The starting design is an 82-residue minibinder with two helices, modelled against a NIPSNAP domain-containing protein from a Chloroflexota bacterium. Its first helix lies across the target and supplies most of the interface.

Target sequence: MIAQLRVYTINLGQMDAWLKIFHAEAMPLIRKHGMDVDGMWTDLPRERFIWFRTYQDEADMERRDAAFYGDPEWLELMDRIRAHEAHREITIVRQVSILS

Starting binder: HEEETEEERERRRRRRIKREDLEEFKQALRFAKRLYEEAKEEEKNGENGEETEEMLKELEQIMKNFRKAIRKLEEELAEDEN

Folding the sequences together gives this model.
Amino acid sequence: MIAQLRVYTINLGQMDAWLKIFHAEAMPLIRKHGMDVDGMWTDLPRERFIWFRTYQDEADMERRDAAFYGDPEWLELMDRIRAHEAHREITIVRQVSILS
Amino acid sequence: HEEETEEERERRRRRRIKREDLEEFKQALRFAKRLYEEAKEEEKNGENGEETEEMLKELEQIMKNFRKAIRKLEEELAEDEN
Repeated sequence: MIAQLRVYTINLGQMDAWLKIFHAEAMPLIRKHGMDVDGMWTDLPRERFIWFRTYQDEADMERRDAAFYGDPEWLELMDRIRAHEAHREITIVRQVSILS
Repeated sequence: HEEETEEERERRRRRRIKREDLEEFKQALRFAKRLYEEAKEEEKNGENGEETEEMLKELEQIMKNFRKAIRKLEEELAEDEN
């Protein structure tokens, strides 16, 4: 299993608005494309939003991302989502098995 | 550095977000190209069905949309630098 660790720096004072739009509009669209949202956090100062977008493997990520970014519904939503963000950091990560 | 105006700060934010979006669309285009080539190979090897043909049409439209989005973002970023 792999994931994108996504760390978004949210504009000052916009975290509550961000959480609302992410939950109401972004999450349903992400799940429409078969991707999981596996945990959501803020840092303690509530300046960053941290979440994982999970996939079975790299081929699954390629398929799901192509479909998601090509969805007209995302293209129509994108500007409203991005209006809350200062920047994003994305790291592709692999699950580590403790018992292996 | 010295203090930025609010307008300068917002312009820098928008430019950074556009650069990040540009990179995501470029990566999505690379993914779509790989999927397209795999589907073309299946078609060439005699895979039957309207399903493969329909998938190729959808991928062609998706790639066209990605190229358009990429050009738009590149143009906007070039304008912002001038």

All structures here are computer models, and the effects on binding are predicted from them rather than measured.

At one end, binder R13, R16, I17 and E20 meet the target stretch from R82 to R88. In the middle, binder D21 and E24 pair with target arginines, while binder F25, A28 and F66 cover a largely nonpolar patch around target Y69. At the other end, binder F31, R34 and L35 sit against target E62, R63 and D65.

## Mutant 1: E37R

E37R is predicted to impair binding. Neither side chain holds a contact with the target. Binder F31 and R34 actually add packing against target M61 and E62, so the contacts don't explain the loss. The starting design remains the incumbent, meaning the best so far.

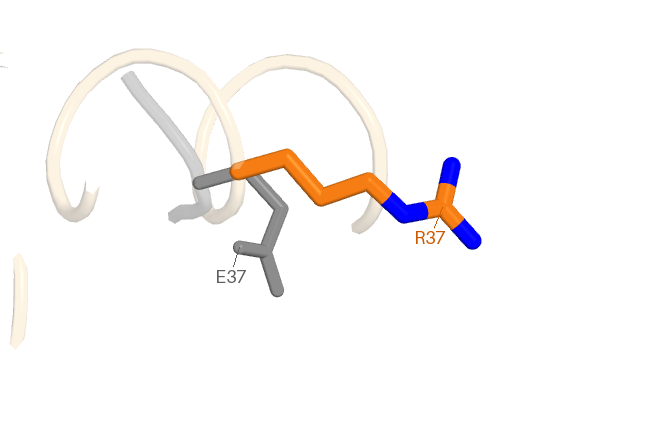
E37R, with no target residue near enough to draw; close-ups show old side chains in gray, new ones in orange and target residues in blue. The close-ups each come from a single predicted structure, whose polar contacts are dashed; the text follows the consensus of the predictions, so the two can differ.

## Mutant 2: R13K

R13K is predicted to diminish binding sharply, and is dropped. The arginine hydrogen-bonds to the backbone of target R82 and E85 and rests on A86, whereas the mutant cannot be placed reliably. Keeping the positive charge is apparently not enough here.

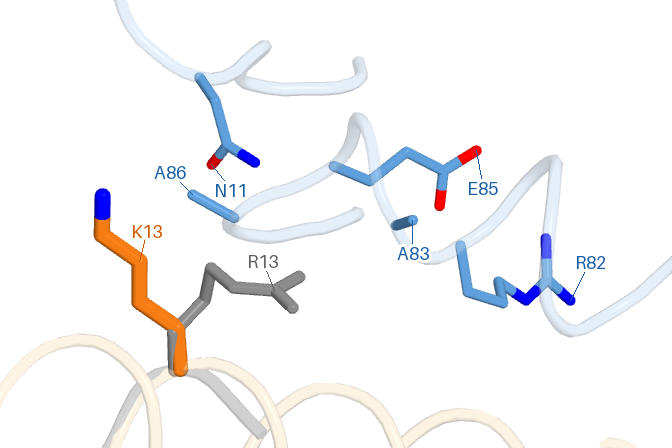
R13K beside target N11, R82, A83, E85 and A86.

## Mutant 3: E20R, F31L

Together, E20R and F31L are predicted to impair binding severely. In the incumbent, E20 lies against target H87 and R88, and F31 against target E62 and D65; the mutant has no dependable pose. An arginine beside target R88 could be repelled, and leucine offers less surface than phenylalanine, but neither effect is isolated. Both mutations are discarded.

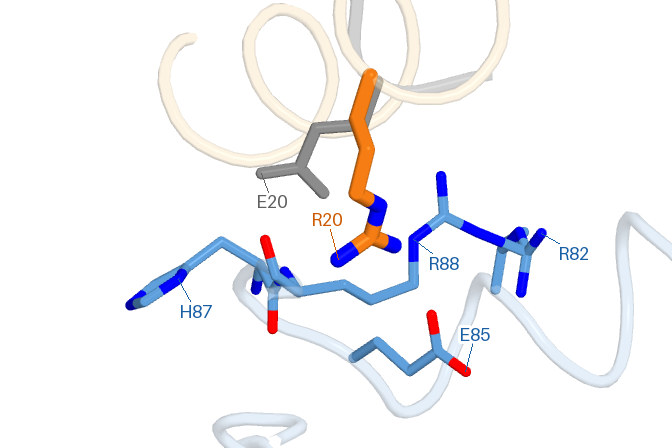
E20R laid onto the earlier design's pose, near target R82, E85, H87 and R88.

## Mutant 4: E20T

E20T is predicted to boost binding greatly. Threonine still packs against target R88, but gives up glutamate's hydrogen bond to that residue's backbone and its contact with H87. Binder D21 also loses its packing against target R82. A compact, neutral side chain may fit this strand more comfortably, though the contacts alone don't account for the gain. This mutant becomes the incumbent.

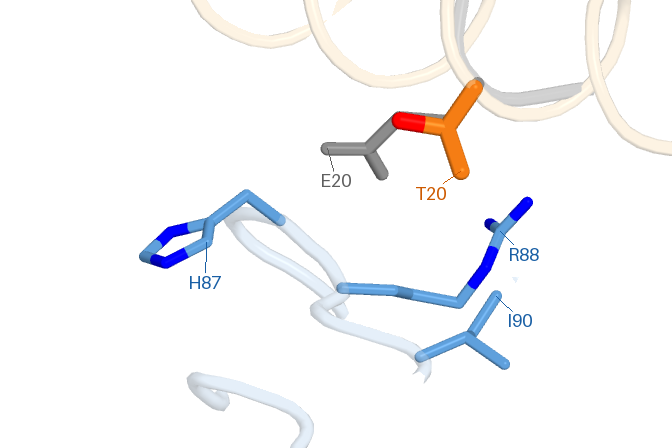
E20T with target H87, R88 and I90.

## Mutant 5: R16D, R34K

The pair R16D and R34K is predicted to improve binding. In the incumbent, R16 hydrogen-bonds to the backbone of target A86; aspartate instead touches and hydrogen-bonds to target H87. Lysine at 34 preserves both the packing and the salt bridge with target E62. The new histidine contact is a plausible cause, but either mutation could contribute, and both are carried forward.

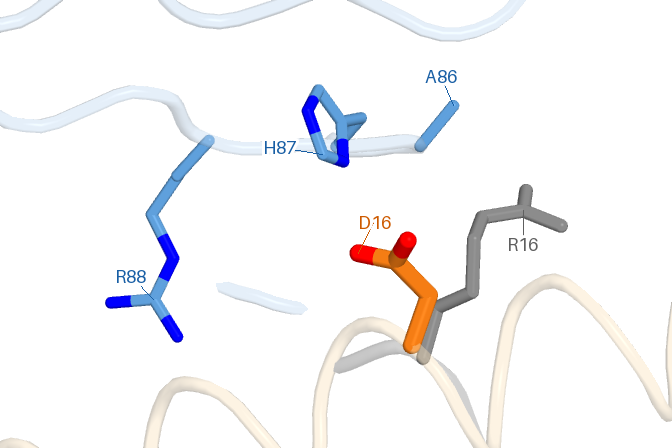
R16D next to target A86, H87 and R88.

## Mutant 6: F25Q

F25Q is predicted to diminish binding. The phenyl ring lies against target L75 and M78, while glutamine only grazes target Y69 and W74, and binder E24 loses contact with target I90. In this background, glutamine seems to find nothing to replace the hydrophobic packing. F25 stays.

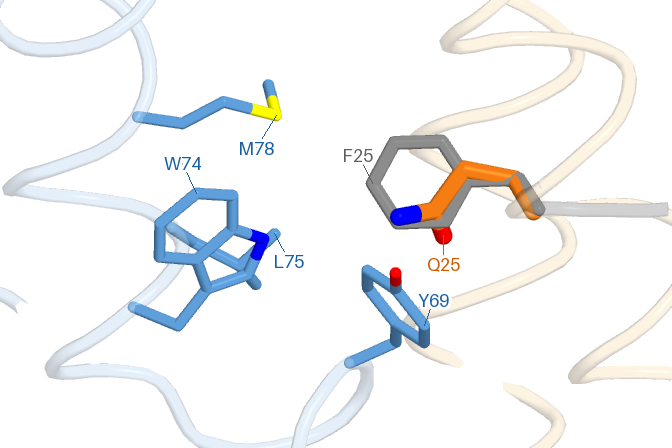
F25Q among target Y69, W74, L75 and M78.

## Mutant 7: E4L, F25M, Q61E

Combining E4L, F25M and Q61E is predicted to impair binding. Binder positions 4, in a loop, and 61, in the second helix, make no lasting target contact before or after. Methionine reaches target M78 but not L75. Meanwhile, binder R14 takes over the backbone hydrogen bonds from R13, and E24 slips off target I90. Thinner packing may contribute, though the mutations can't be separated. None is kept.

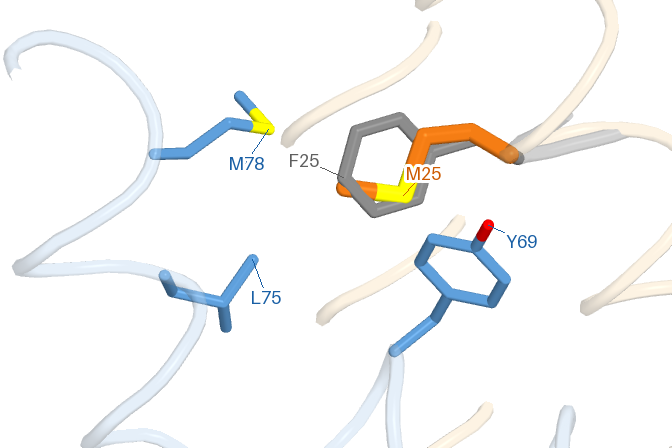
F25M facing target Y69, L75 and M78.

## Mutant 8: R13K, F31W, K34F

This set of R13K, F31W and K34F is predicted to diminish binding greatly. Lysine at 13 touches target A86 without arginine's hydrogen bonds, and phenylalanine at 34 trades the salt bridge to target E62 for a glancing contact. Tryptophan extends the packing at 31 to target M61, but the lost polar interactions may outweigh that. The incumbent stands.

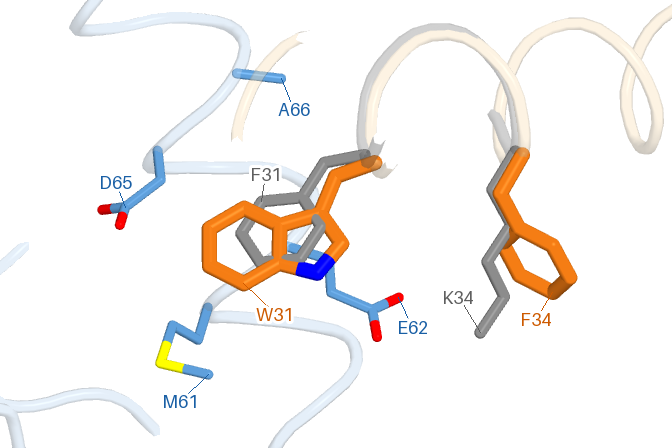
F31W and K34F against target M61, E62, D65 and A66.

## Mutant 9: F25Q, L77I

F25Q with L77I is predicted to impair binding heavily, and is set aside. Glutamine merely brushes target Y69 and L75, leaving the ring's packing unreplaced, and binder E24 again loses target I90. Neither residue at binder position 77 engages the target, so the contacts don't show why this fares worse than F25Q alone.

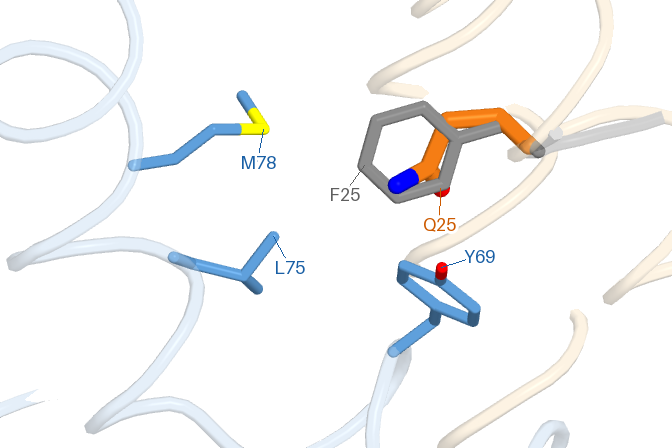
F25Q near target Y69, L75 and M78.

## Mutant 10: E24M, L35K, F66V

The mutant carrying E24M, L35K and F66V is predicted to diminish binding. Binder E24 forms salt bridges with target R6, R82 and R88 and a hydrogen bond with Y69; uncharged methionine retains only packing against that tyrosine. Lysine at 35 lets go of target R63, and valine at 66 hardly reaches target Y69 and G70. Losing the charged network is a likely contributor, but all three sites give something up. The incumbent is retained.

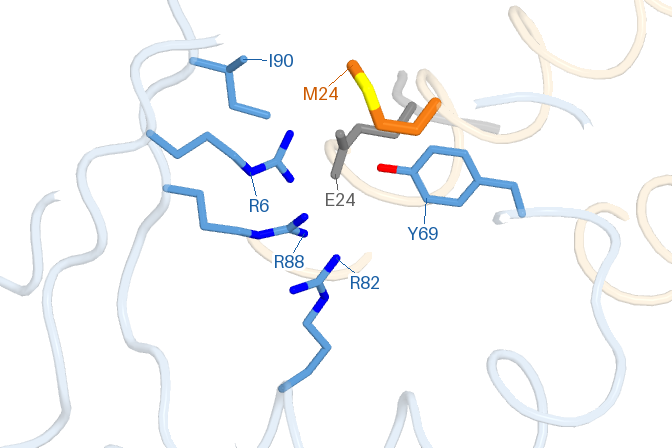
E24M surrounded by target R6, Y69, R82, R88 and I90.

## Mutant 11: E41Q

E41Q is predicted to leave binding about the same. That fits a position where neither glutamate nor glutamine has a regular partner on the target. The mutation is not adopted.

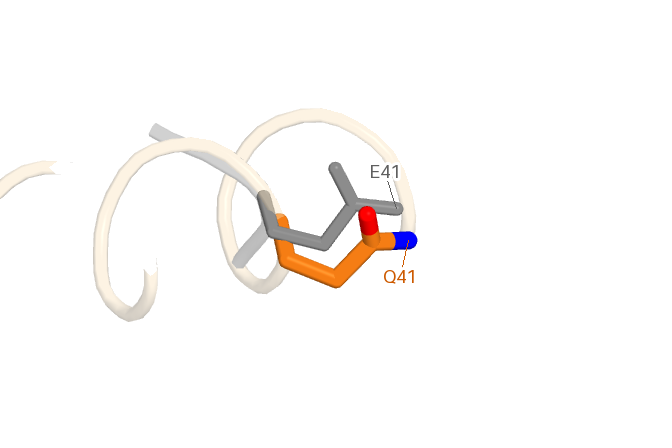
E41Q, with no target residue close enough to show.

## Mutant 12: R13Q, E24G

Pairing R13Q with E24G is predicted to impair binding drastically, and neither is kept. No trustworthy pose emerges, so only the old contacts offer clues. Glycine removes the carboxylate that engages the target's arginines and tends to destabilize helices, while R13Q replaces the side chain that bonds to the backbone of target R82 and E85. Either could matter.

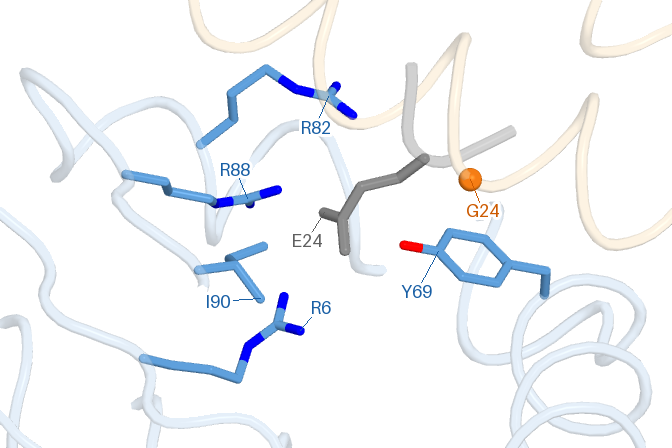
E24G with target R6, Y69, R82, R88 and I90.

## Mutant 13: R13T, K18H, F66I

The combination of R13T, K18H and F66I is predicted to improve binding. Threonine keeps contact with target A86 but not arginine's backbone hydrogen bonds, which are evidently dispensable in this setting. Isoleucine holds target Y69 and G70 while releasing A66, and position 18 stays out of steady contact.

Elsewhere, binder I17 gains packing against target H87, binder F25 reaches target Y69, and binder N65 hydrogen-bonds to the backbone of target G70. The smaller side chains may let the helices settle more snugly, though no single mutation can be credited. All three enter the incumbent.

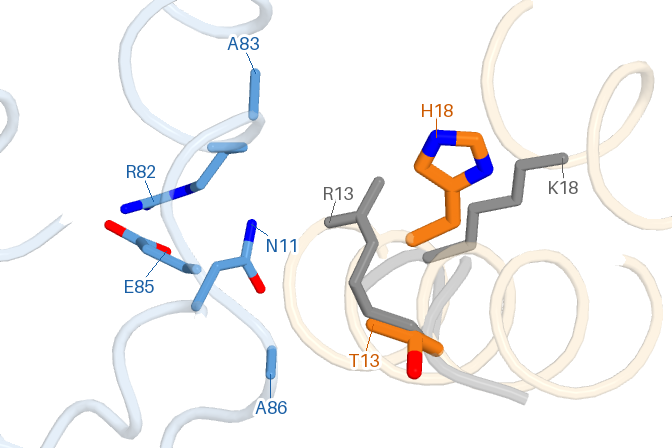
R13T and K18H with target N11, R82, A83, E85 and A86.

## Mutant 14: K26Q, K44A

Predicted binding is essentially unchanged by K26Q and K44A. Neither the lysines nor their replacements have a stable hold on the target, so these charges seem to matter little. Both lysines stay.

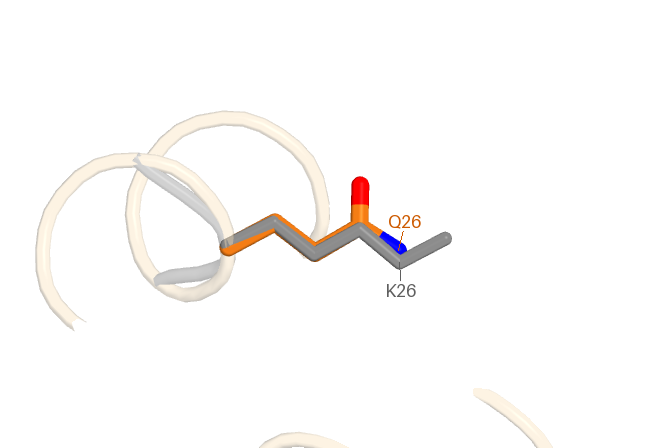
K26Q, with no target residue within drawing distance.

## Mutant 15: F25Q

On the current incumbent, F25Q is predicted to have little effect on binding. Glutamine loses target L75 and M78, but now packs against Y69 and hydrogen-bonds to its backbone and to W74. On the binder's second helix, L73 picks up target M78, and E76 forms a salt bridge with target R82 as E24 loses its own, although binder K72 brings a like charge near that arginine. These new contacts may offset the missing ring, a reminder that a mutation's cost depends on its background. With no gain, F25 is retained.

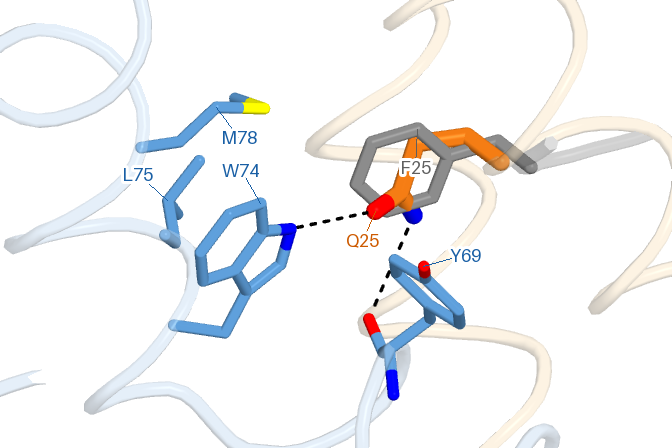
F25Q beside target Y69, W74, L75 and M78.

## Mutant 16: E24G, A28L, I62H

E24G, A28L and I62H together are predicted to diminish binding severely. The mutant has no reliable placement and is dropped. Besides removing E24's salt bridges, it puts a bulkier residue where binder A28 meets target Y69, and a more polar one where binder I62 rests on target A66 and A67. Both mutants containing E24G fare very poorly, which suggests a shared cause without proving it.

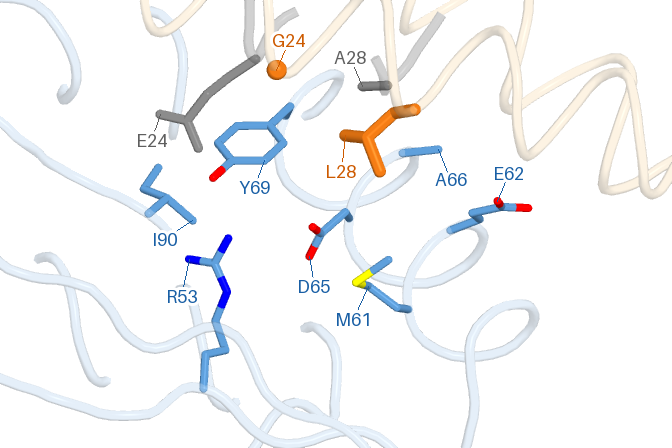
E24G and A28L near target residues including R53, D65, Y69 and I90.

## Mutant 17: F25Q, E41Q, R71K

With F25Q, E41Q and R71K, binding is predicted to hold roughly level. Glutamine at 25 again hydrogen-bonds to target W74 and the Y69 backbone, while binder positions 41 and 71 have no persistent partners. Binder I17, H18 and D21 gain packing, perhaps balancing the loss of D16's hydrogen bond to target H87 and E24's salt bridge to target R82. The incumbent remains.

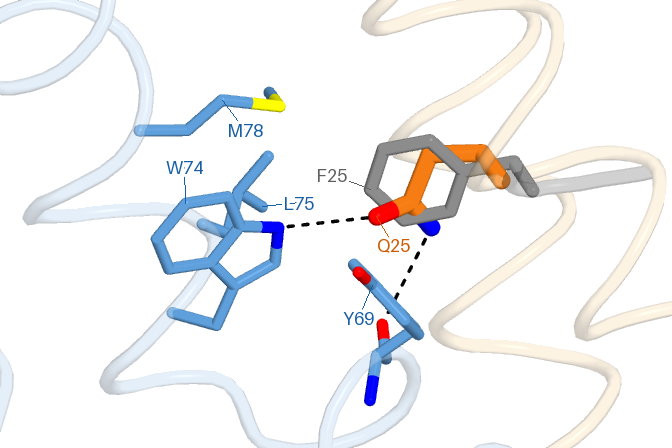
F25Q shown with target Y69, W74, L75 and M78.

## Mutant 18: K57A

K57A is predicted to make no appreciable difference to binding. This second-helix position lacks a steady target contact with either side chain, and the lysine is kept.

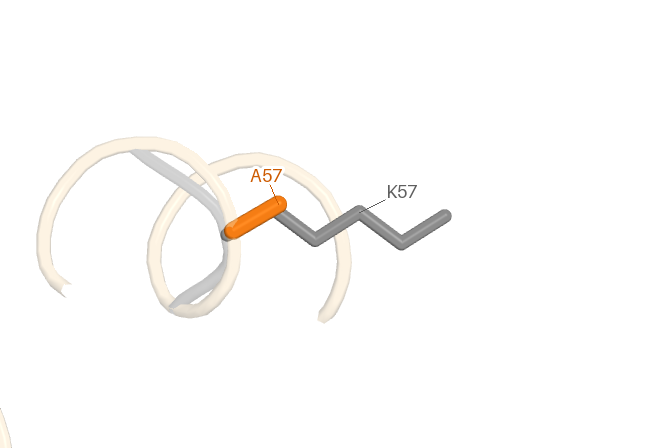
K57A, with no target residue near enough to appear.

## What the predictions favor

The best design is mutant 13, carrying R13T, R16D, K18H, E20T, R34K and F66I. Its interface is modelled with confidence, and it is predicted to bind far better than the starting design.

Final binder: HEEETEEERERRTRRDIHRTDLEEFKQALRFAKKLYEEAKEEEKNGENGEETEEMLKELEQIMKNIRKAIRKLEEELAEDEN

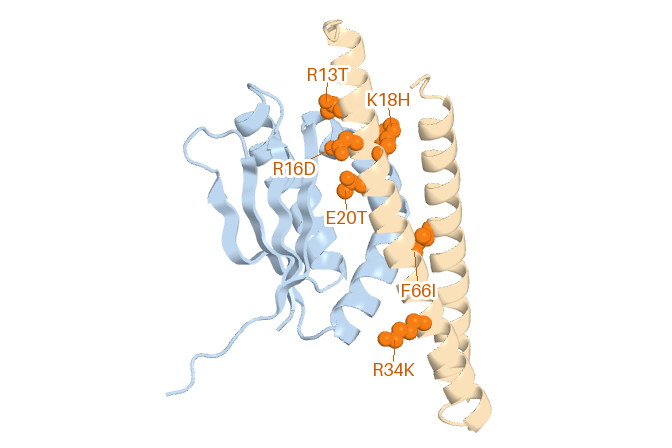
The final complex, with the target in pale blue, the binder in pale orange and side chains that differ from the start as orange spheres.

The predictions favor an acidic center, with binder D21 and E24 facing target R82 and R88, and E24 also reaching target R6 and Y69. Along the target's A86 to R88 strand, they favor short side chains: threonine at 20 is the clearest single gain, while D16 and T13 are supported only in combinations.

Around target Y69, the favored binder offers nonpolar packing from F25, A28, I62 and I66. Glutamine at 25 breaks even only in a background where it finds hydrogen bonds. Near target E62, the design keeps F31 and L35 for packing and a positive residue at 34.

The changes to avoid are lysine at 13 and, on the evidence of combined mutations, arginine at 20, loss of the acid at 24 and loss of the charge at 34. Mutations confined to positions without target contacts bring no predicted gain, and E37R shows that they can still carry a cost.